Q: What is the target?

A: It is heavy metal-associated isoprenylated plant protein 16-like, from Lamiales, possibly a single domain of it. The site spans a helix, a neighboring strand and nearby loops.

Q: Here is the target sequence: MKQKIVIKVSMNDEKSRSKALKISVCVSGVESAALTGGGKNQVEVVGEGIDAVELTRRLRKNVAYAELVSVGEGKKEAP

And here is the starting nanobody: QVQLQESGGGLVQAGGSLRLSCAASGRISSAAAVGWYRQAPGKERELVATIYRDGDIDYADSVRGRFTIARDNAKNTVYLQMNSLNPEDTAVYYCNAEIYDSEADKFVFYWGQGTQVTVSS

This is the structural model for those sequences.
């Protein structure tokens, strides 16, 4: 089953947000990534076998303060 | 919806050169960024090069000075010129486009299917 992981990142410009997405799509198991939230300050990734702690650590190290918000099931929506 | 198709991969001897192309079915001039990634067997996907809408370019340290990314908006194509190749460059290379839809206020990500580059010693 696919995972959906949400990480809040303290990003304040377009280049930081783009950098966060680039880092996210490079993490093992990530199939897609998006920015969400009112300020586009949340990174959502979907995939399988994702190490959410490692993803958060890379964002924190390379982008800005980052906090793991949720880890859930990102499966195709059932009827 | 944008479709991306990579080409130009193949087998090359160490020290050689290859030029990868990524043809897009939609306008890439509106993309926030267009780039190349690579993934070797058993390794994570790695950013290789990206070119932003404003023309800024960023390279991974491992390819800086050897690889050149270029965008041809008239042909709707992005290129990766790879020089001085070594066996560690062996990977499947993927094109990616990050298109920001201002009406939907979200990024839309498009990936190609990949092209194999193999560098023999």

How do they meet?

A: The binder's CDR2 and framework lie against the target helix, from K15 to C26, while CDR3 touches the helix and reaches target A33, L35 and K40. Numbering is sequential along each chain, not an antibody scheme. Every structure and outcome here is a computed prediction, not a laboratory measurement.

Q: What happens with the binder mutations A32L and A33G in CDR1?

A: Computed binding goes up sharply, and this mutant becomes the baseline. Leucine reaches target E14, where alanine has no stable contact, while G33 only grazes the helix. Binder Y37, R45 and T50 also gain hydrogen bonds. The nanobody may seat better, but neither mutation can be credited alone.

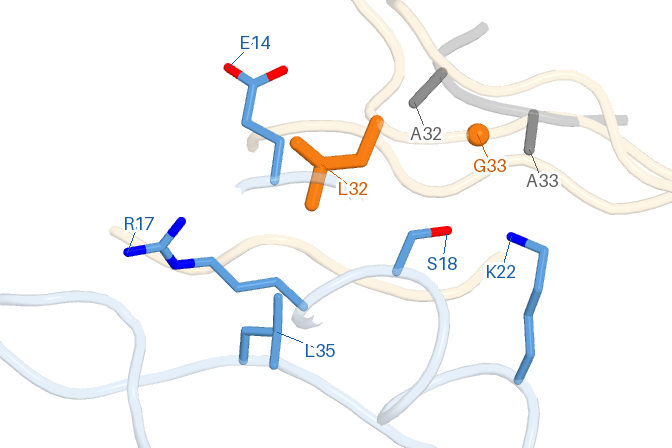
A32L and A33G near target E14, S18 and K22, with old side chains gray, new ones orange and target residues blue. Only one of the repeated predictions is pictured each time, with dashes for its possible hydrogen bonds; the text goes by what most predictions agree on, which may be fewer bonds.

Q: What about E98Q in CDR3?

A: It is predicted to weaken binding greatly. Glutamine keeps the hydrogen bond to target S18 and the packing against S18 and L21, but loses the salt bridge to K22. Since the shape hardly changes, the negative charge probably matters.

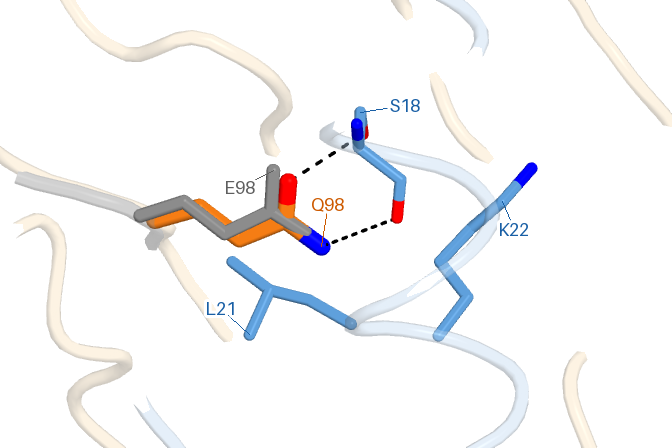
E98Q beside target S18, L21 and K22.

Q: And K106H, in the same loop?

A: This is predicted to be strongly deleterious. Lysine lies against target A34 and T36 and pairs with the target's E44, whereas histidine merely brushes L35. A shorter, mostly uncharged side chain seems unable to span that distance and match the acid.

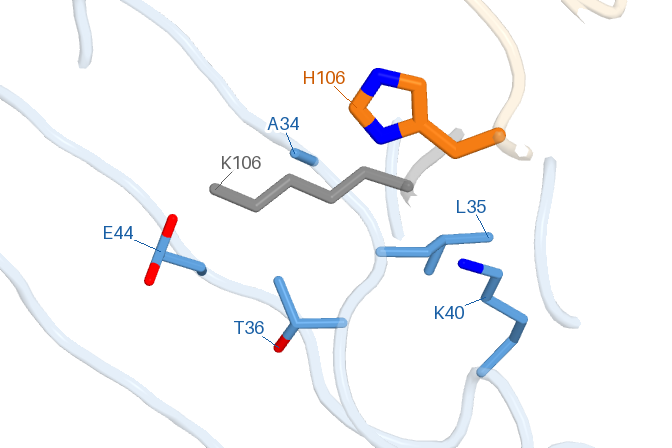
K106H with target A34, L35, T36 and E44.

Q: How does D105G with F107Y fare?

A: Computed binding drops steeply. Binder position 105 loses its salt bridge and backbone hydrogen bond to target K40, and position 107 leaves its backbone pairing with target L35. Glycine may loosen CDR3, though this mutant cannot separate the two effects.

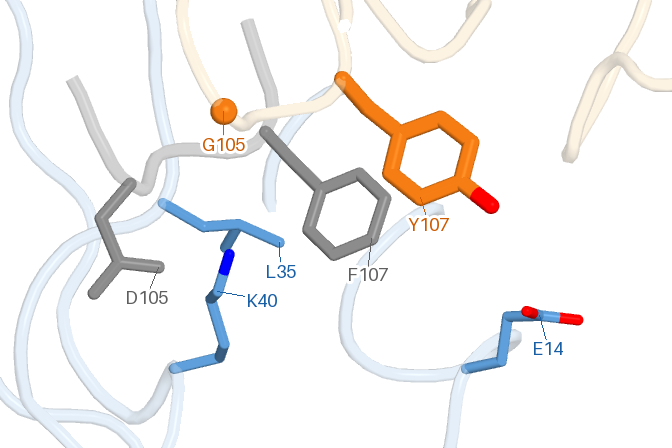
F107Y and D105G with target E14, L35 and K40.

Q: What about R53I with F107L?

A: The pair is predicted to impair binding severely. In CDR2, isoleucine gives up arginine's salt bridge to target E14. Leucine stays paired with target L35 but trades contact with K40 for L21. Either change could be responsible.

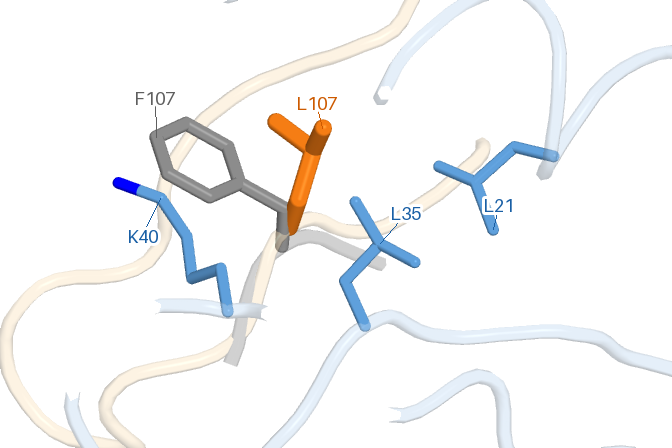
F107L beside target L21, L35 and K40.

Q: And D56I with F109D?

A: This mutant is predicted to be highly deleterious, and it has no reliable bound arrangement. In the baseline, binder D56 pairs with target K15, and F109 covers target V25 and A33. Removing a salt bridge while putting a charge on a nonpolar patch is a plausible cause.

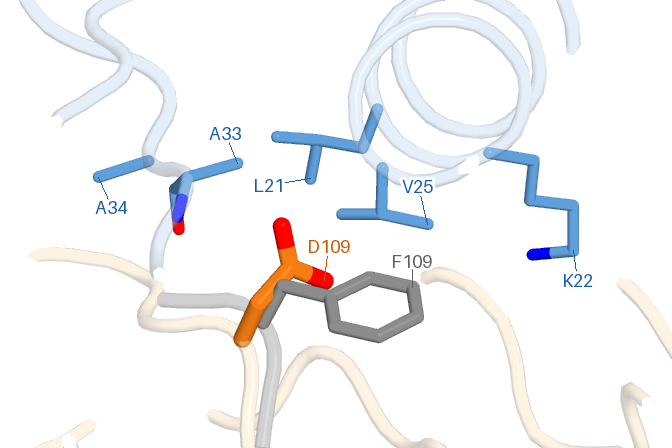
F109D laid onto the baseline's pose, near target L21, V25 and A33.

Q: What do R53H and F107T do together?

A: Computed binding falls a long way. The salt bridge to target E14 disappears again, and threonine touches target L21 instead of holding L35 and K40. With the backbone pairing at L35 gone too, both CDR2 and CDR3 appear to lose an anchor.

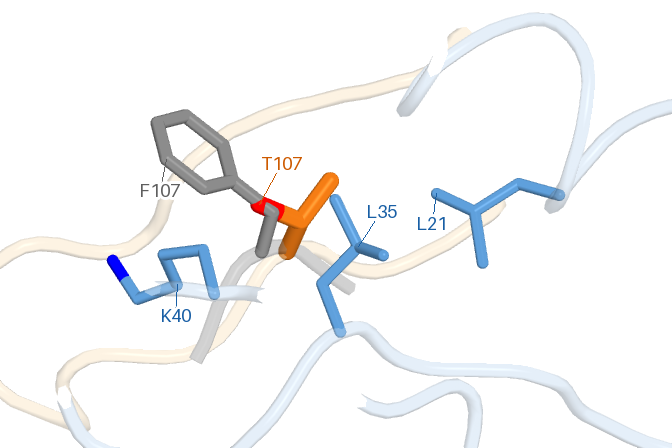
F107T with target L21, L35 and K40.

Q: What about T50S with F107Y?

A: This is predicted to improve binding, and both mutations join the baseline. Serine in CDR2 still touches target K22, though without threonine's hydrogen bond. Tyrosine preserves phenylalanine's contacts with target L35 and K40, while binder R53 and F109 gain packing. The credit cannot be divided, but tyrosine's fit here casts suspicion on D105G in the earlier pair.

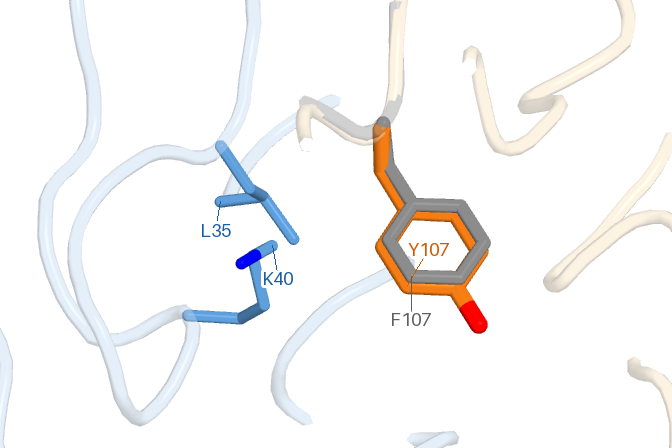
F107Y beside target L35 and K40.

Q: How does Y107D compare with that baseline?

A: It is predicted to weaken binding substantially. Aspartate keeps the backbone pairing with target L35 but loses the packing against K40, and forms no salt bridge with it. That lysine seems better served here by a broad ring than by an opposite charge.

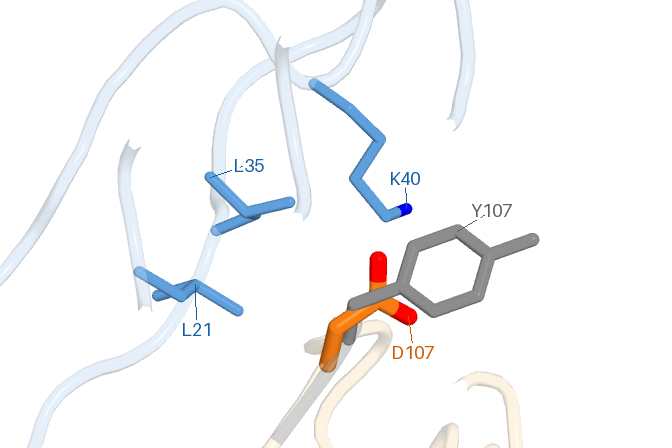
Y107D near target L21, L35 and K40.

Q: And R53Y with F109Y?

A: Computed binding goes down markedly. Binder Y53 touches target E14 but cannot match its charge. Y109 retains target L21 and V25 while losing K22 and the backbone pairing with target A33, so its hydroxyl may be hard to accommodate.

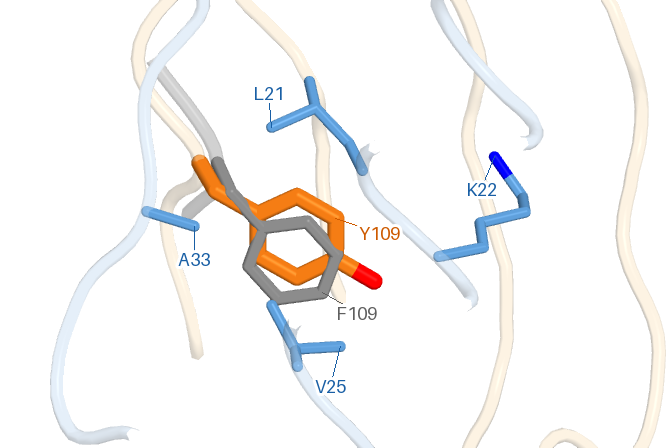
F109Y among target L21, K22, V25 and A33.

Q: What comes of S50Q with Y100N?

A: They are predicted to be very deleterious together. Glutamine loses serine's contact with target K22, and asparagine in CDR3 loses tyrosine's faint touch on target K40. Position 50 may have little room for a longer side chain, although it is not changed alone.

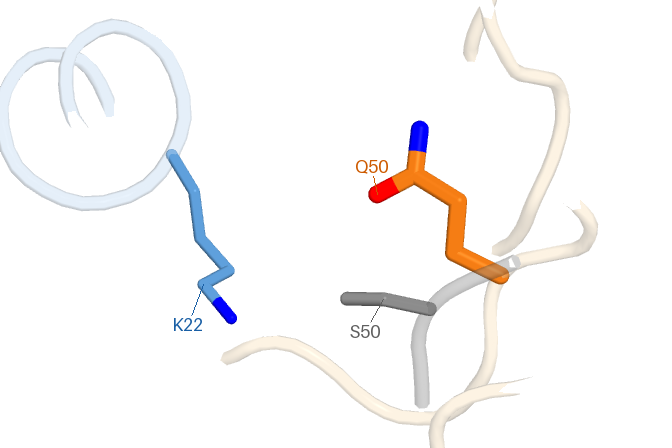
S50Q beside target K22.

Q: What about L32F with S50G?

A: This mutant is predicted to impair binding heavily. Phenylalanine still meets target E14, but glycine scarcely reaches K22, and binder Y37 and F109 each lose an interaction with that lysine. Poorer packing around it, a bulkier CDR1, or both could explain the result.

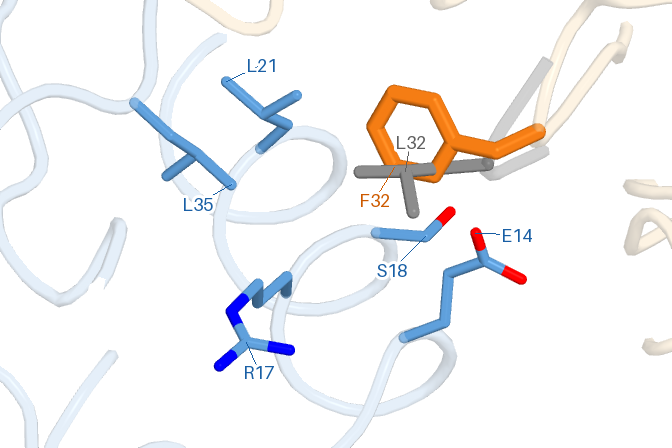
L32F near target E14, R17 and S18.

Q: And E98I with D105P?

A: Computed binding goes down. Isoleucine rests against target S18, L21 and K22 without glutamate's hydrogen bond or salt bridge, and proline lets go of target K40. Nonpolar contact apparently does not make up for the missing polar interactions.

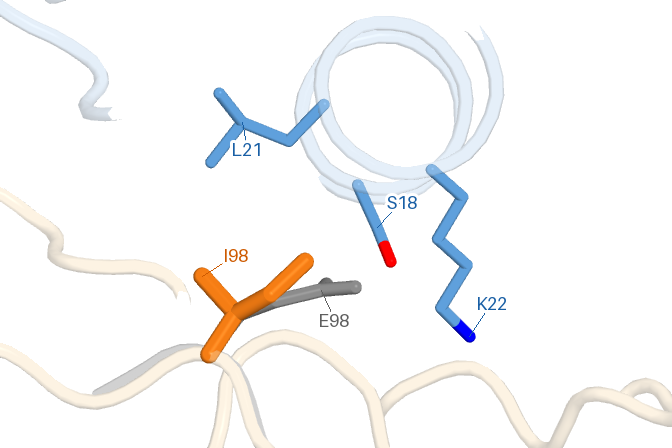
E98I with target S18, L21 and K22.

Q: What does L32N do alone?

A: It is predicted to be strongly deleterious. Asparagine only skims target E14, where leucine packs steadily, and binder Y37 and R45 lose hydrogen bonds to the target backbone. This suggests position 32 supplies useful nonpolar bulk, even beside a charged residue.

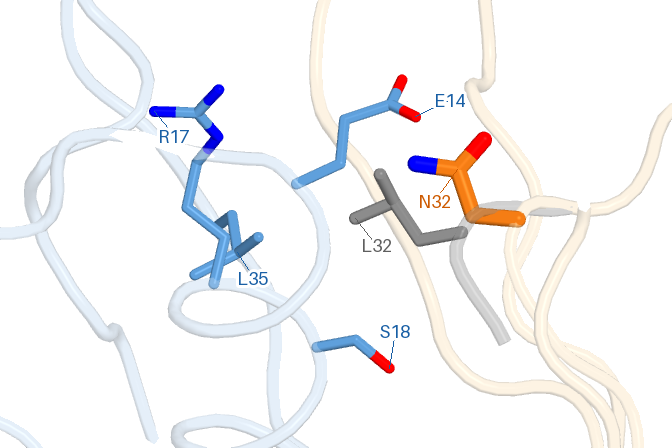
L32N near target E14, R17 and S18.

Q: And Y100I?

A: This mutation is predicted to weaken binding. Tyrosine has only a glancing contact with target K40, and isoleucine has no lasting one, so the direct contacts explain little. Binder Y52 and F109 lose some packing, which may reflect an indirect effect on loop shape.

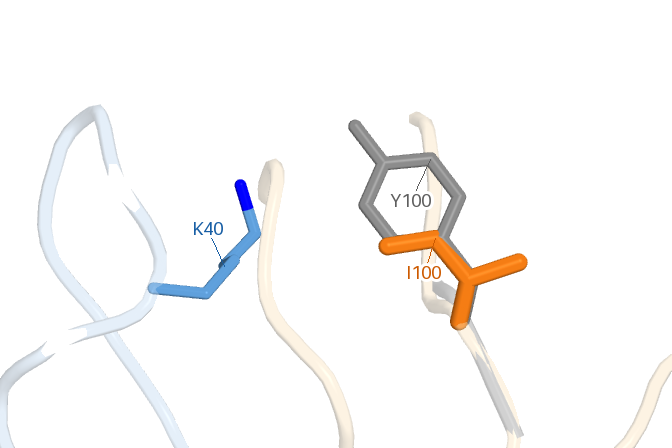
Y100I near target K40.

Q: How about L32Y with F109W?

A: Computed binding declines sharply. Tyrosine keeps target E14 and adds R17, but tryptophan holds only target V25, losing L21, K22 and the backbone pairing with A33. The larger ring may not fit between helix and strand, though L32Y could contribute.

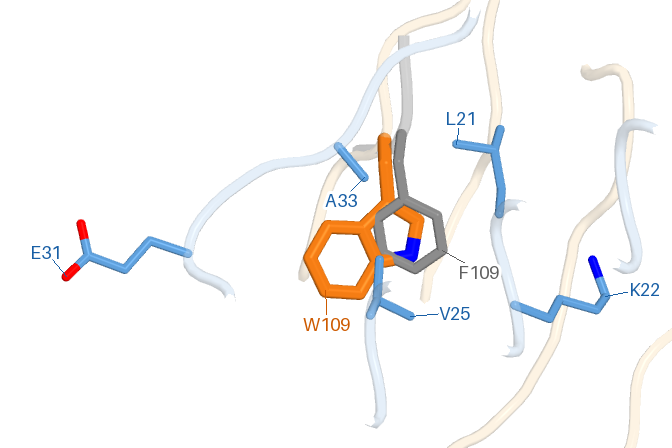
F109W with target L21, K22, V25 and A33.

Q: What about Y52W with R53M, both in CDR2?

A: They are predicted to impair binding greatly. Tryptophan keeps target K15 and S18 and shifts from K19 to E14, while methionine loses the salt bridge to E14. Every replacement of binder R53 so far loses that bridge and fares poorly, though always alongside another mutation.

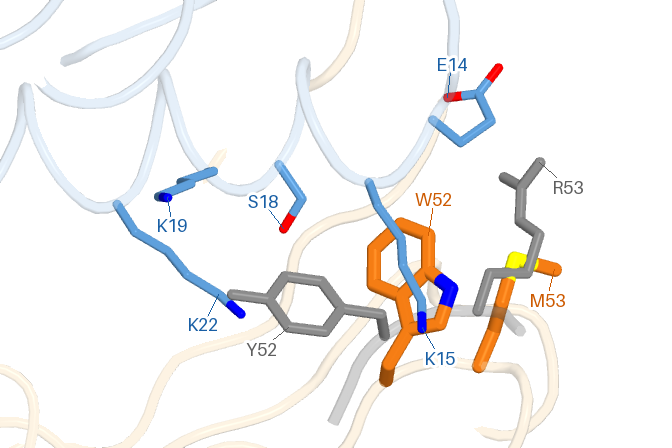
Y52W and R53M with target E14, K15, S18 and K19.

Q: And G35Q with D56E?

A: The combination is predicted to be highly deleterious. Glutamate retains the salt bridge to target K15, and glutamine in CDR1 gains contact with target K22. However, binder Y37, Y52 and R53 each lose an interaction, so the added bulk may displace the helix from its seat.

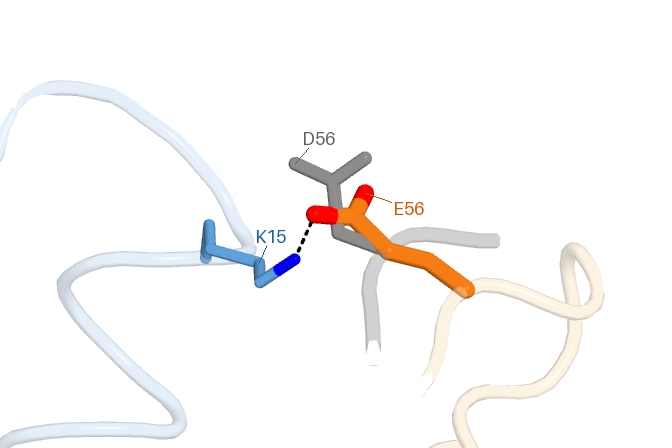
D56E beside target K15.

Q: What does F109V do?

A: It is predicted to strengthen binding and is carried into the baseline. Valine gives up target K22 but keeps L21, V25 and A33, including the backbone pairing. Binder Y52 picks up target K22, and binder E44 gains contacts with target S28. A compact, branched side chain that favors strands plausibly suits this spot.

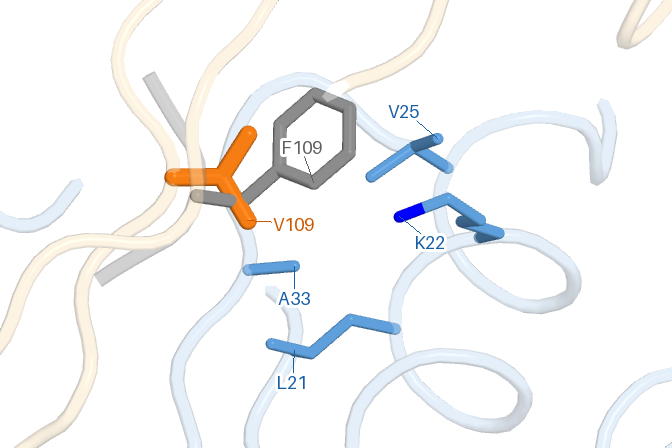
F109V among target L21, K22, V25 and A33.

Q: Which design is best overall?

A: The one carrying A32L, A33G, T50S, F107Y and F109V. Its interface is confidently modelled, and its predicted binding is far better than the starting nanobody's.

Its sequence is: QVQLQESGGGLVQAGGSLRLSCAASGRISSALGVGWYRQAPGKERELVASIYRDGDIDYADSVRGRFTIARDNAKNTVYLQMNSLNPEDTAVYYCNAEIYDSEADKYVVYWGQGTQVTVSS

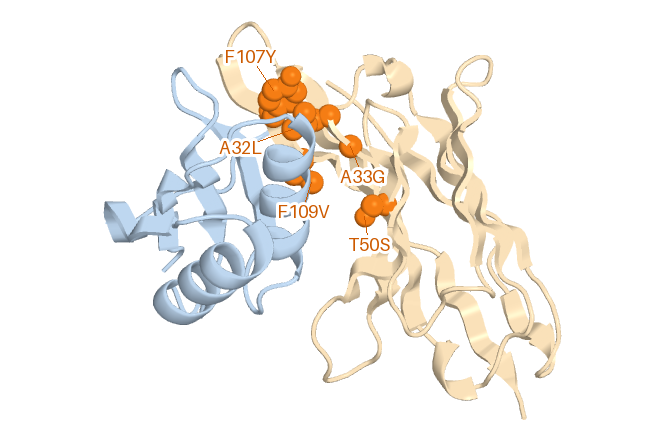
The final complex, with the target pale blue, the binder pale orange and side chains that differ from the start as orange spheres.

Q: What does this target want from a binder?

A: The predictions favor a CDR3 that pairs backbone to backbone with the target strand, through binder position 107 at target L35 and position 109 at target A33. An aromatic ring suits 107, and a compact nonpolar side chain suits 109, against target L21 and V25. Along the helix, they favor leucine at binder position 32 and a small residue such as serine at 50, with Y37, L47, Y52 and W111 supplying further packing.

They also favor matched charges around that core: binder E98 with target K22, binder K106 with target E44, binder R53 with target E14, and binder D105 and D56 with target K40 and K15, respectively. Single mutations support the first two pairs, while the others rest on double mutants.

The changes to avoid, by these predictions, are removing those charges, making position 32 small and polar, or putting aspartate at 107. Less certainly, they argue against a charge or an enlarged ring at 109 and added bulk at 35 or 50. Binder Y100 is also worth keeping, even though it has little direct contact with the target.